Engineer: The target is a STAS domain-containing protein from Planctomycetota; the sequence shown may be one domain of it.
Target sequence: MSITEWSEEVLLVDLFPEPLLSEDLQQLLLAIDGPGATAKHVILDFQQVNGLTSSNIAAMLRLRKRVLQQKRRLFICAVSDRVWSIFMTAGLDDVFETSAEVSTALASVQLGIE
Starting binder sequence: SMTPEEAMADIRSLKASLEKGELDERQFERIKRYLRDHAIVDAEEYPELVKLMDELFKAYFDFLFSNGFIPSPDDN

Predicted structure:
């Protein structure tokens, strides 16, 4: 994964496909919970992600929980049709905030628009 | 309104059904409510409930993949 601190309040995360995705999601969880970490909105770019495992989905739900408990937002962006089909089938289509483009999620977070 | 103990008992029942390969529409709707409510439950206050919710979700996703509801491209 590639992490950009877009601002003091926003992390932009470029996710990579497996075999990196599983480890990268765990590293991201550790980073947002680390000592001295400040609460940040998290924007995940799924542009390179072409599939998910059950373990990946479970990790994403843990990530969502941690970010929301910090009073921040988690966005999932640029989700492929294949990955979106997984969300629809699992009943996750109204669980995660999504947008077609990272720029839309950035604007929403910076302006406080839901 | 459901107590934490009632929620944990419900989650254990849902896990048992998933392990038997059984999931009806009412059970599916209850799992979706737990998926949405997961972030609301304070893990410091209710650590056992959150642990059980995480276990339920893993069993649920494993069930969906194993039964072909979600295709698993190269991981058989």
């Amino acid at each position: 994964m590639s992490i950009t601190e877009w601002s003091e309040e926003v992390l932009l995360v470029d996710l990579f496909p497996e075999p990196l995705l599983s480890e990268d999601l765990q590293q991201l969880l550790l980073a947002i919970d680390g000592p001295g970490a400040t609460a940040k909105h998290v924007i995940l770019d799924f542009q390179q992600v072409n599939g998910l495992t059950s373990s990946n989905i479970a990790a994403m739900l843990r990530l969502r929980k941690r970010v929301l408990q910090q009073k921040r937002r988690l966005f999932i962006c640029a989700v492929s049709d294949r990955v979106w089909s997984i969300f629809m089938t699992a009943g996750l289509d109204d669980v995660f905030e999504t947008s077609a483009e990272v720029s839309t999620a950035l604007a929403s977070v910076q302006l406080g628009i839901e | 309104s459901m107590t934490p103990e009632e929620a944990m008992a419900d989650i254990r029942s849902l896990k048992a059904s998933l392990e038997k390969g059984e999931l009806d529409e009412r059970q599916f709707e209850r799992i979706k409510r737990y998926l949405r409510d997961h972030a609301i439950v304070d893990a410091e206050e209710y650590p056992e409930l959150v642990k059980l919710m995480d276990e339920l979700f893993k069993a649920y996703f494993d069930f969906l993949f194993s039964n072909g509801f979600i295709p698993s491209p190269d991981d058989n």
Every structure and every verdict on binding discussed here comes from computation, not from an experiment.
The first candidate makes one mutation to this parent sequence: R36I, in the binder's helix 2. What happens?

Analyst: R36I is predicted to destabilize the complex severely, so the parent sequence stays as it is. In the parent, the binder's R36 makes only slight contact with the target's R64, D94 and V95. With I36, the model no longer settles on a reliable placement, so no new contacts can be read. One plausible reason is charge: arginine can complement the acidic D94, while isoleucine cannot.

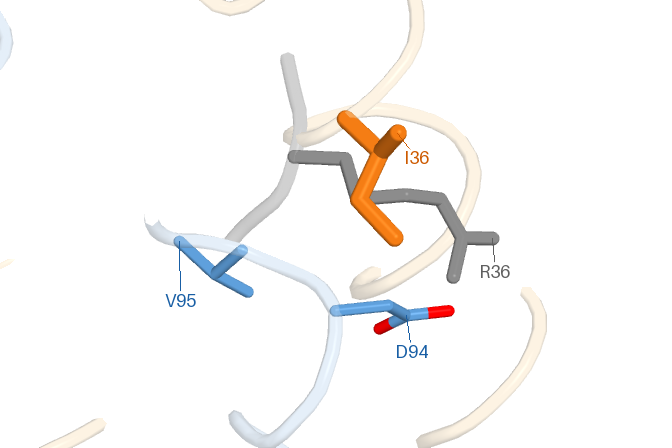
The R36I mutation near target residues D94 and V95, with the old side chain in gray, the new one in orange and the target's residues in blue. Only one of the repeated predictions is pictured each time, with dashes for its possible hydrogen bonds; the text goes by what most predictions agree on, which may be fewer bonds.

Engineer: The next candidate has H38Q, also in helix 2. Does glutamine serve there?

Analyst: It is predicted to bind worse, and H38 is kept. The binder's H38 lies against the target's K65 and also hydrogen-bonds to it through its own backbone. Q38 loses that bond and has only marginal contact with L61 and K65. Nearby, V41 loses its backbone hydrogen bond to K65 and V50 its contact with the same lysine, while F65 gains L52. Glutamine is polar and lacks histidine's aromatic ring, which may make it a poorer cover for this patch.

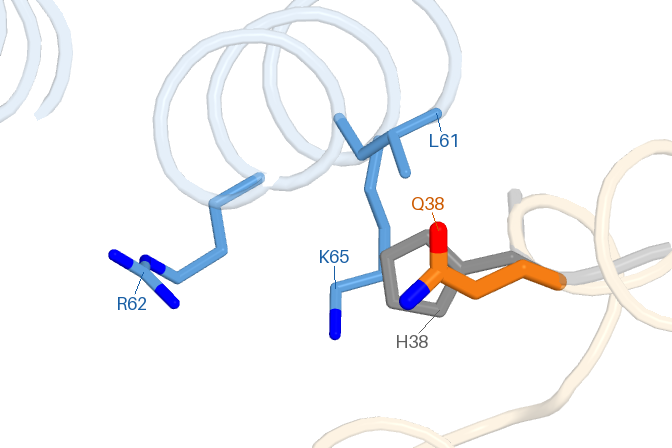
The H38Q mutation beside target residues L61, R62 and K65.

Engineer: Now two mutations together in helix 3: F61V and L64R. How does the pair do?

Analyst: The pair is predicted to destabilize the complex by a wide margin, and neither mutation is carried forward. In the parent sequence, the binder's F61 fills a pocket formed by the target's S54, I57, L61, A90 and L92, and L64 touches A90. The double mutant has no dependable placement. Losing a large aromatic side chain and putting a charge in a greasy setting could both hurt, but this candidate can't say how much each contributes.

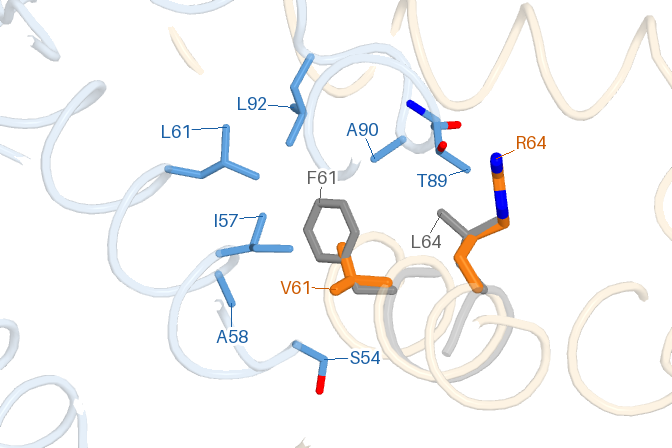
The F61V and L64R mutations, laid onto the earlier design's pose, near target residues S54, I57, A58, L61, T89, A90 and L92.

Engineer: The following candidate trims a side chain in helix 2: A39G. What is the effect?

Analyst: A39G is predicted to destabilize the complex strongly, so the alanine remains. A39 rests against the target's L68. G39 has no steady contact with the target, and the whole binder is placed differently. Glycine has no side chain to offer L68 and makes a helix more flexible; either may contribute.

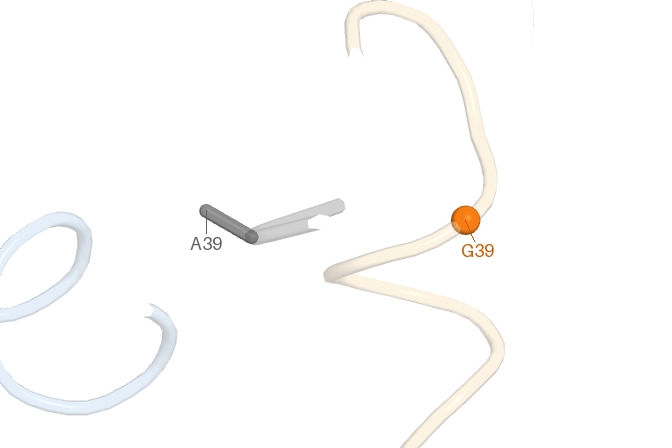
The A39G mutation, with the old binder laid onto the new pose; no target residue lies close enough to be drawn.

Engineer: Next is P73V, in the loop near the binder's C-terminal end. Does it matter?

Analyst: It is predicted to bind better, and V73 joins the parent sequence. The local contacts do not explain why: P73 and V73 both make only slight contact with the target's R82. The one recorded gain is elsewhere, where the binder's F65 now reaches L52.

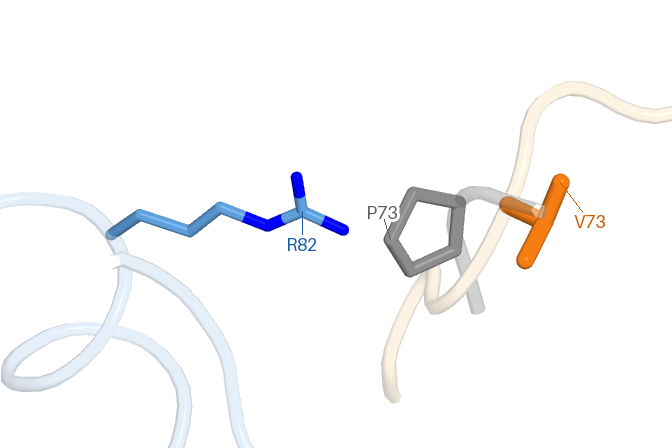
The P73V mutation near target residue R82.

Engineer: With V73 in place, the next candidate tests Y60F in helix 3. That removes a single hydroxyl. How does it fare?

Analyst: Y60F is predicted to destabilize the complex greatly, and Y60 stays. The tyrosine touches the target's A90 and its side chain hydrogen-bonds to A90's backbone. F60 keeps the contact but has no hydroxyl, so the bond disappears. That lost bond is the likeliest reason for the penalty.

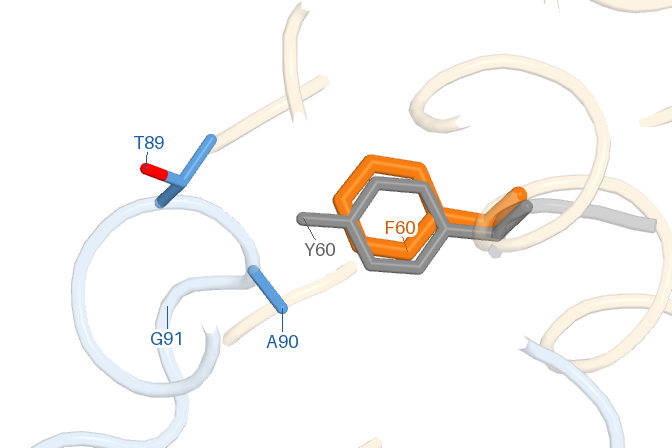
The Y60F mutation near target residues T89, A90 and G91.

Engineer: Another candidate changes F61 in helix 3, this time alone: F61S. What does the prediction say?

Analyst: The complex is predicted to be far less stable, so F61 is retained. Its contacts with the target's S54, I57, L61, A90 and L92 have no reliable counterpart in the mutant, whose placement is uncertain. Serine is small and polar, probably unable to fill a largely hydrophobic pocket.

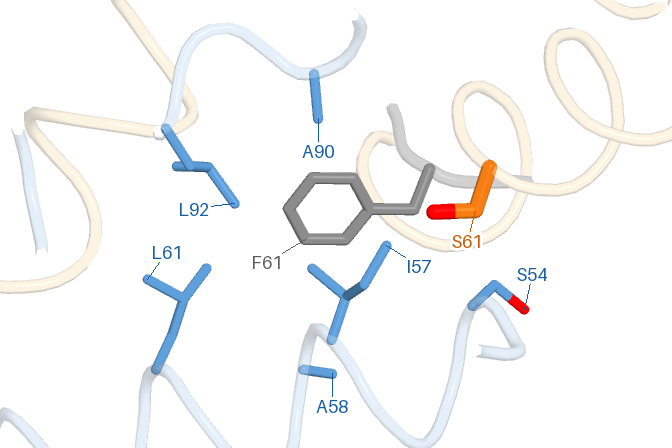
The F61S mutation among target residues S54, I57, A58, L61, A90 and L92.

Engineer: Back to helix 2, with H38F. Is phenylalanine acceptable at this position?

Analyst: H38F is predicted to stabilize the complex, and F38 enters the parent sequence beside V73. Both side chains lie against the target's L61 and K65, and both residues keep the backbone hydrogen bond to K65. Around them, A39 gains contact with K65, D54 forms a salt bridge with R62, and V73 now rests on R82, while S72 loses a backbone hydrogen bond to R82. Phenylalanine keeps an aromatic ring but is more hydrophobic than histidine, which may suit L61 better.

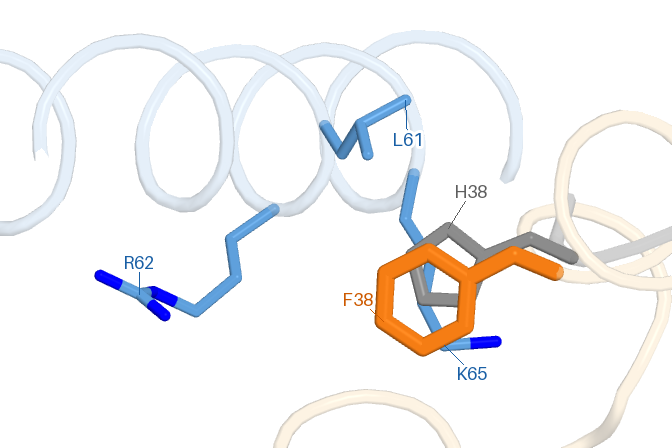
The H38F mutation beside target residues L61, R62 and K65.

Engineer: On that parent, the next candidate is A39P, in the same helix. What does proline do?

Analyst: It is predicted to bind worse, and A39 is kept. P39 still touches the target's K65 and L68, just as A39 does, so the direct contacts give no reason. Elsewhere, K32 loses G91 and V73 loses R82, while L35 gains L61 and D54 gains contact with R62. Proline tends to disrupt helices, which may be the cost.

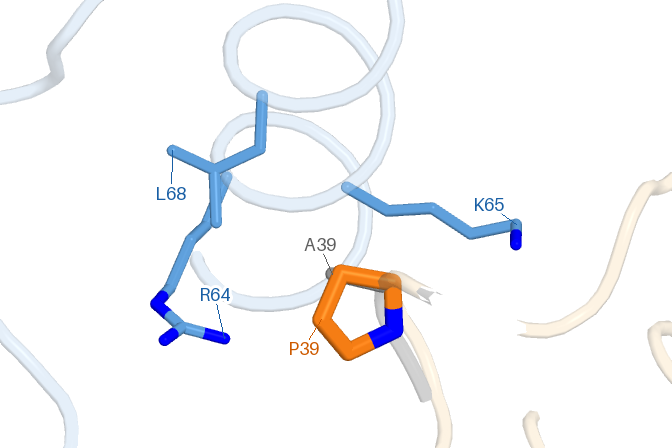
The A39P mutation near target residues R64, K65 and L68.

Engineer: Now a small trim in the C-terminal loop: I70V. Does it shift anything?

Analyst: Hardly: I70V is predicted to leave the stability of the complex about the same, and I70 stays. Either side chain touches the target's I86 and T89. L35 picks up L61 and P71 picks up S85, with no clear benefit. Valine is only slightly smaller than isoleucine and equally hydrophobic, in keeping with a neutral result.

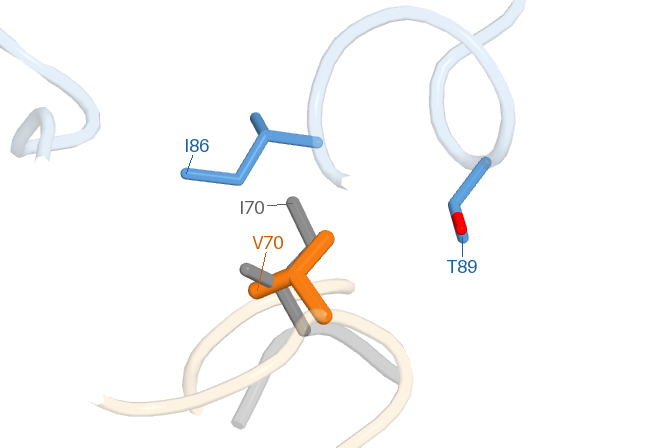
The I70V mutation near target residues I86 and T89.

Engineer: The next candidate puts a different hydrophobic residue at position 38: F38L. Is greasiness enough?

Analyst: Apparently not. F38L is predicted to destabilize the complex heavily, so F38 remains. L38 still touches the target's K65 but loses L61 and the backbone hydrogen bond to K65. A39 also loses K65, and K58 loses S54. Leucine is hydrophobic but not aromatic, so the ring itself seems to matter here.

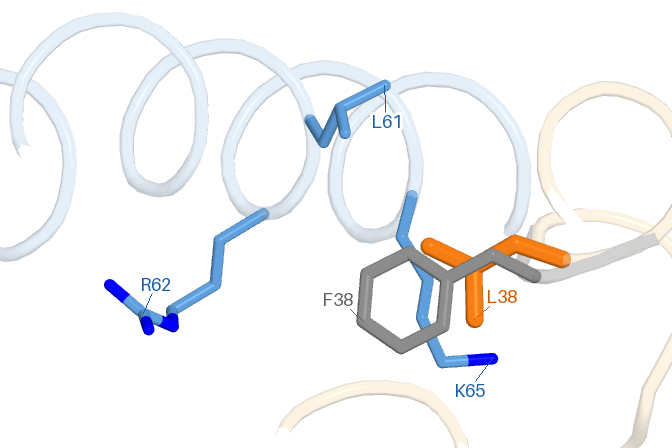
The F38L mutation beside target residues L61, R62 and K65.

Engineer: Position 39 again, now enlarged: A39L. What is the result?

Analyst: A39L is predicted to make the complex much less stable, and the alanine stays. On paper the local contacts improve: L39 still touches the target's K65 and L68, and its backbone hydrogen-bonds to K65 and Q69. Yet K32 loses G91 and V73 loses R82. Leucine's extra bulk may fit poorly here, so more local contact need not mean a better predicted complex.

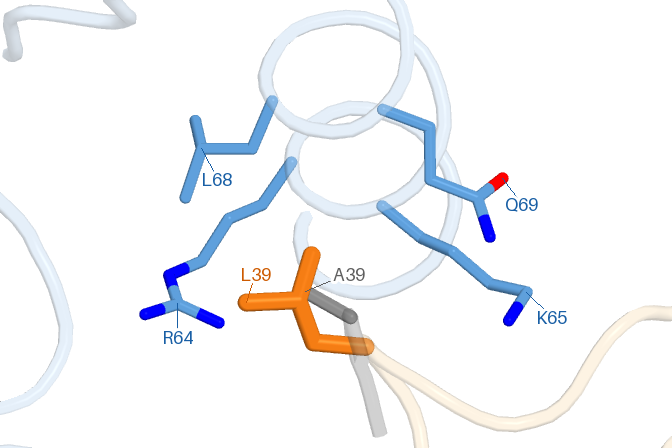
The A39L mutation near target residues R64, K65, L68 and Q69.

Engineer: The following candidate carries F61V without any change at L64. How does it compare?

Analyst: F61V alone is predicted to destabilize the complex strongly, and F61 is kept. V61 holds on to the target's S54 and I57 but gives up L61, A90 and L92. Neighbors shift too: K58 leaves S54 and S55 for A58 and comes near the like-charged R62, F65 loses I57, and L35 gains L61. Valine is hydrophobic but probably too small to span this pocket. In this parent, then, F61V is damaging without L64R.

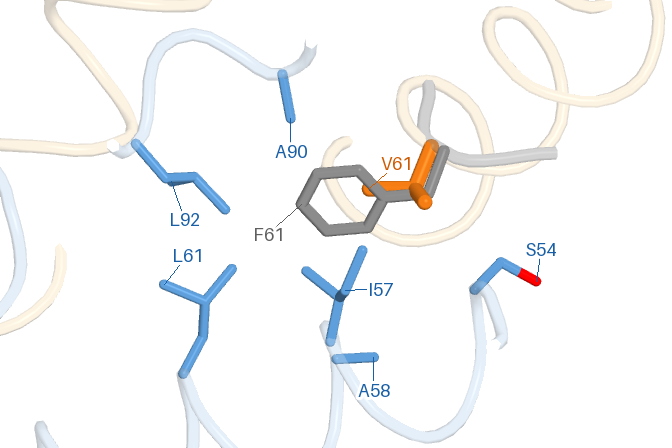
The F61V mutation among target residues S54, I57, A58, L61, A90 and L92.

Engineer: Another pair comes next: F38Y in helix 2 and L64V in helix 3. Does the combination help?

Analyst: The pair is predicted to bind worse, so F38 and L64 both stay. Y38 keeps L61, K65 and the backbone hydrogen bond to K65, and adds R62. V64 swaps the target's A90 for T89. F28 gains G91 and F65 gains I86, but F57 loses L61 and K58 loses S54 and S55. Those losses may explain the result, though the blame can't be divided between the two mutations.

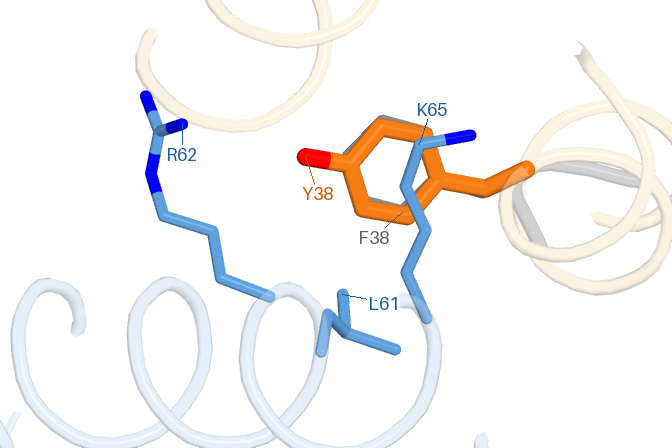
The F38Y mutation beside target residues L61, R62 and K65.

Engineer: Two more helix 2 mutations arrive together: F28Y and L35F. What is predicted?

Analyst: Together they are predicted to stabilize the complex, and both join the parent sequence. F28 has only slight contact with the target's T89 and A90; Y28 rests against G91. L35 touches L92, while F35 reaches L61, L92 and V95. R36 now hydrogen-bonds through its side chain to D94's backbone, though it also sits near the like-charged R64. F61 adds A58, while A39 loses K65 and V73 loses R82. The larger aromatic at 35 may cover more hydrophobic surface, but the pair doesn't show which mutation matters more.

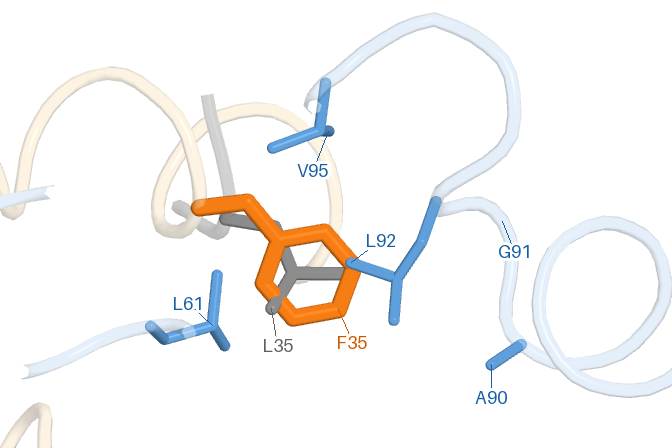
The L35F mutation near target residues L61, A90, G91, L92 and V95.

Engineer: With Y28 and F35 present, Y60F is tried again. Does the hydroxyl still count?

Analyst: Much less, it seems: Y60F is now predicted to have almost no effect on stability, and Y60 is retained. F60 again keeps A90 and loses the hydrogen bond to its backbone. This time Y28's side chain gains hydrogen bonds to the backbones of T89 and G91, though it loses its other contact with G91, and R36 forms a salt bridge with D94. These new polar contacts may offset the lost one.

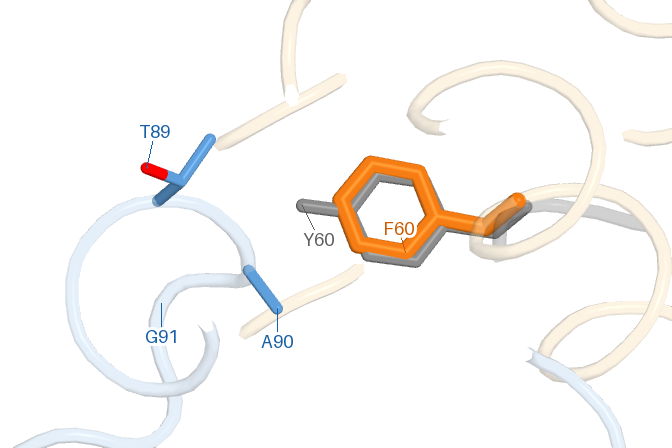
The Y60F mutation in the newer parent sequence, near target residues T89, A90 and G91.

Engineer: I70V also returns on this parent. Same answer?

Analyst: Yes, the predicted stability is again about level, and I70 stays. V70 keeps the target's T89 but loses I86; F65 gains L52, and Y28 loses G91. The similarity of the two side chains remains a reasonable explanation.

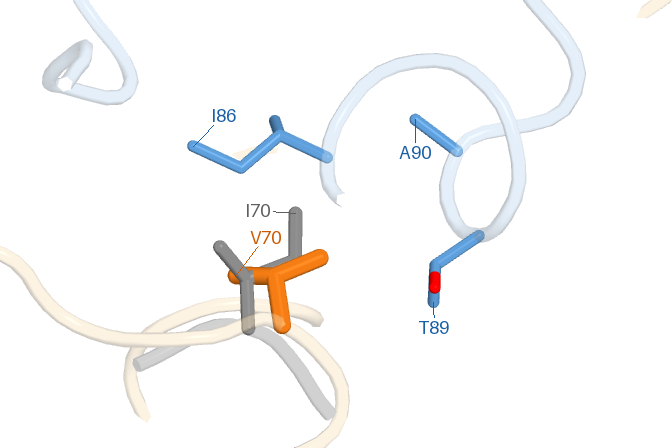
The I70V mutation in the newer parent sequence, near target residues I86, T89 and A90.

Engineer: And F61K, which puts a charge in helix 3?

Analyst: F61K is predicted to destabilize the complex drastically, so F61 stays. The phenylalanine touches the target's S54, I57, A58, L61, A90 and L92; with lysine, no trustworthy placement emerges. A positive charge is likely a poor match for that mostly hydrophobic pocket.

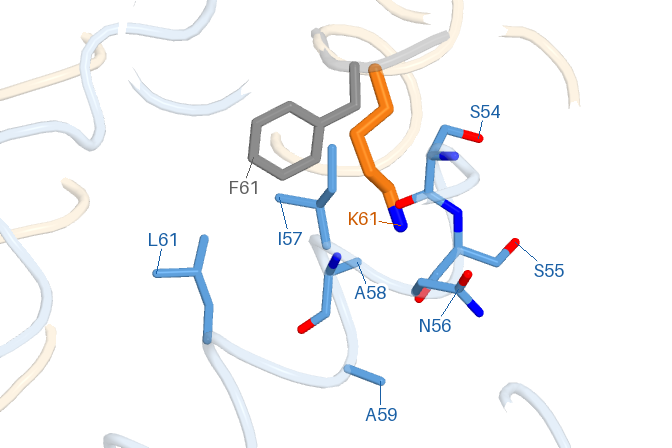
The F61K mutation, laid onto the earlier design's pose, near target residues S54, S55, N56, I57, A58, A59 and L61.

Engineer: Which design stands at the end?

Analyst: The best is the parent sequence carrying F28Y, L35F, H38F and P73V. It is predicted to bind far better than the starting design.
Final binder sequence: SMTPEEAMADIRSLKASLEKGELDERQYERIKRYFRDFAIVDAEEYPELVKLMDELFKAYFDFLFSNGFIPSVDDN

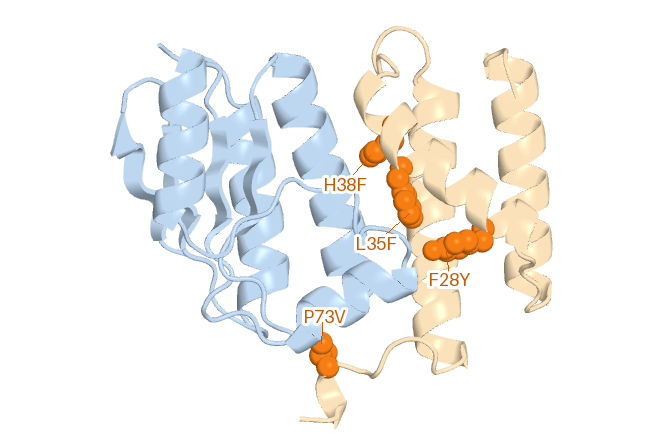
The whole final complex, with the target in pale blue, the binder in pale orange and the side chains that differ from the start as orange spheres.

Engineer: So what does this target want from a binder?

Analyst: The predictions favor a large aromatic at binder position 61, set among the target's S54, I57, A58, L61, A90 and L92. Valine, serine and lysine all fare far worse there, so avoid small or charged replacements.

Position 38, against L61 and K65, favors a hydrophobic aromatic: phenylalanine beats histidine, while glutamine and leucine fall short. Tyrosine remains unresolved, since it was tried only alongside L64V. Position 39, by L68, favors alanine; glycine, proline and leucine are all predicted to be worse.

Along the edge formed by G91, L92, D94 and V95, tyrosine at 28 and phenylalanine at 35 are favored as a pair, with their separate value unknown. Arginine at 36 is preferred over isoleucine, at least in the starting design.

At position 60, tyrosine's hydrogen bond to A90's backbone appears important in the earlier parent but dispensable once Y28 and F35 are present. Position 70, near I86 and T89, accepts isoleucine or valine equally. Valine is favored over proline at 73, for reasons the contacts leave open. Position 64 was changed only in pairs, so keeping its leucine by A90 is the cautious choice, not a proven need.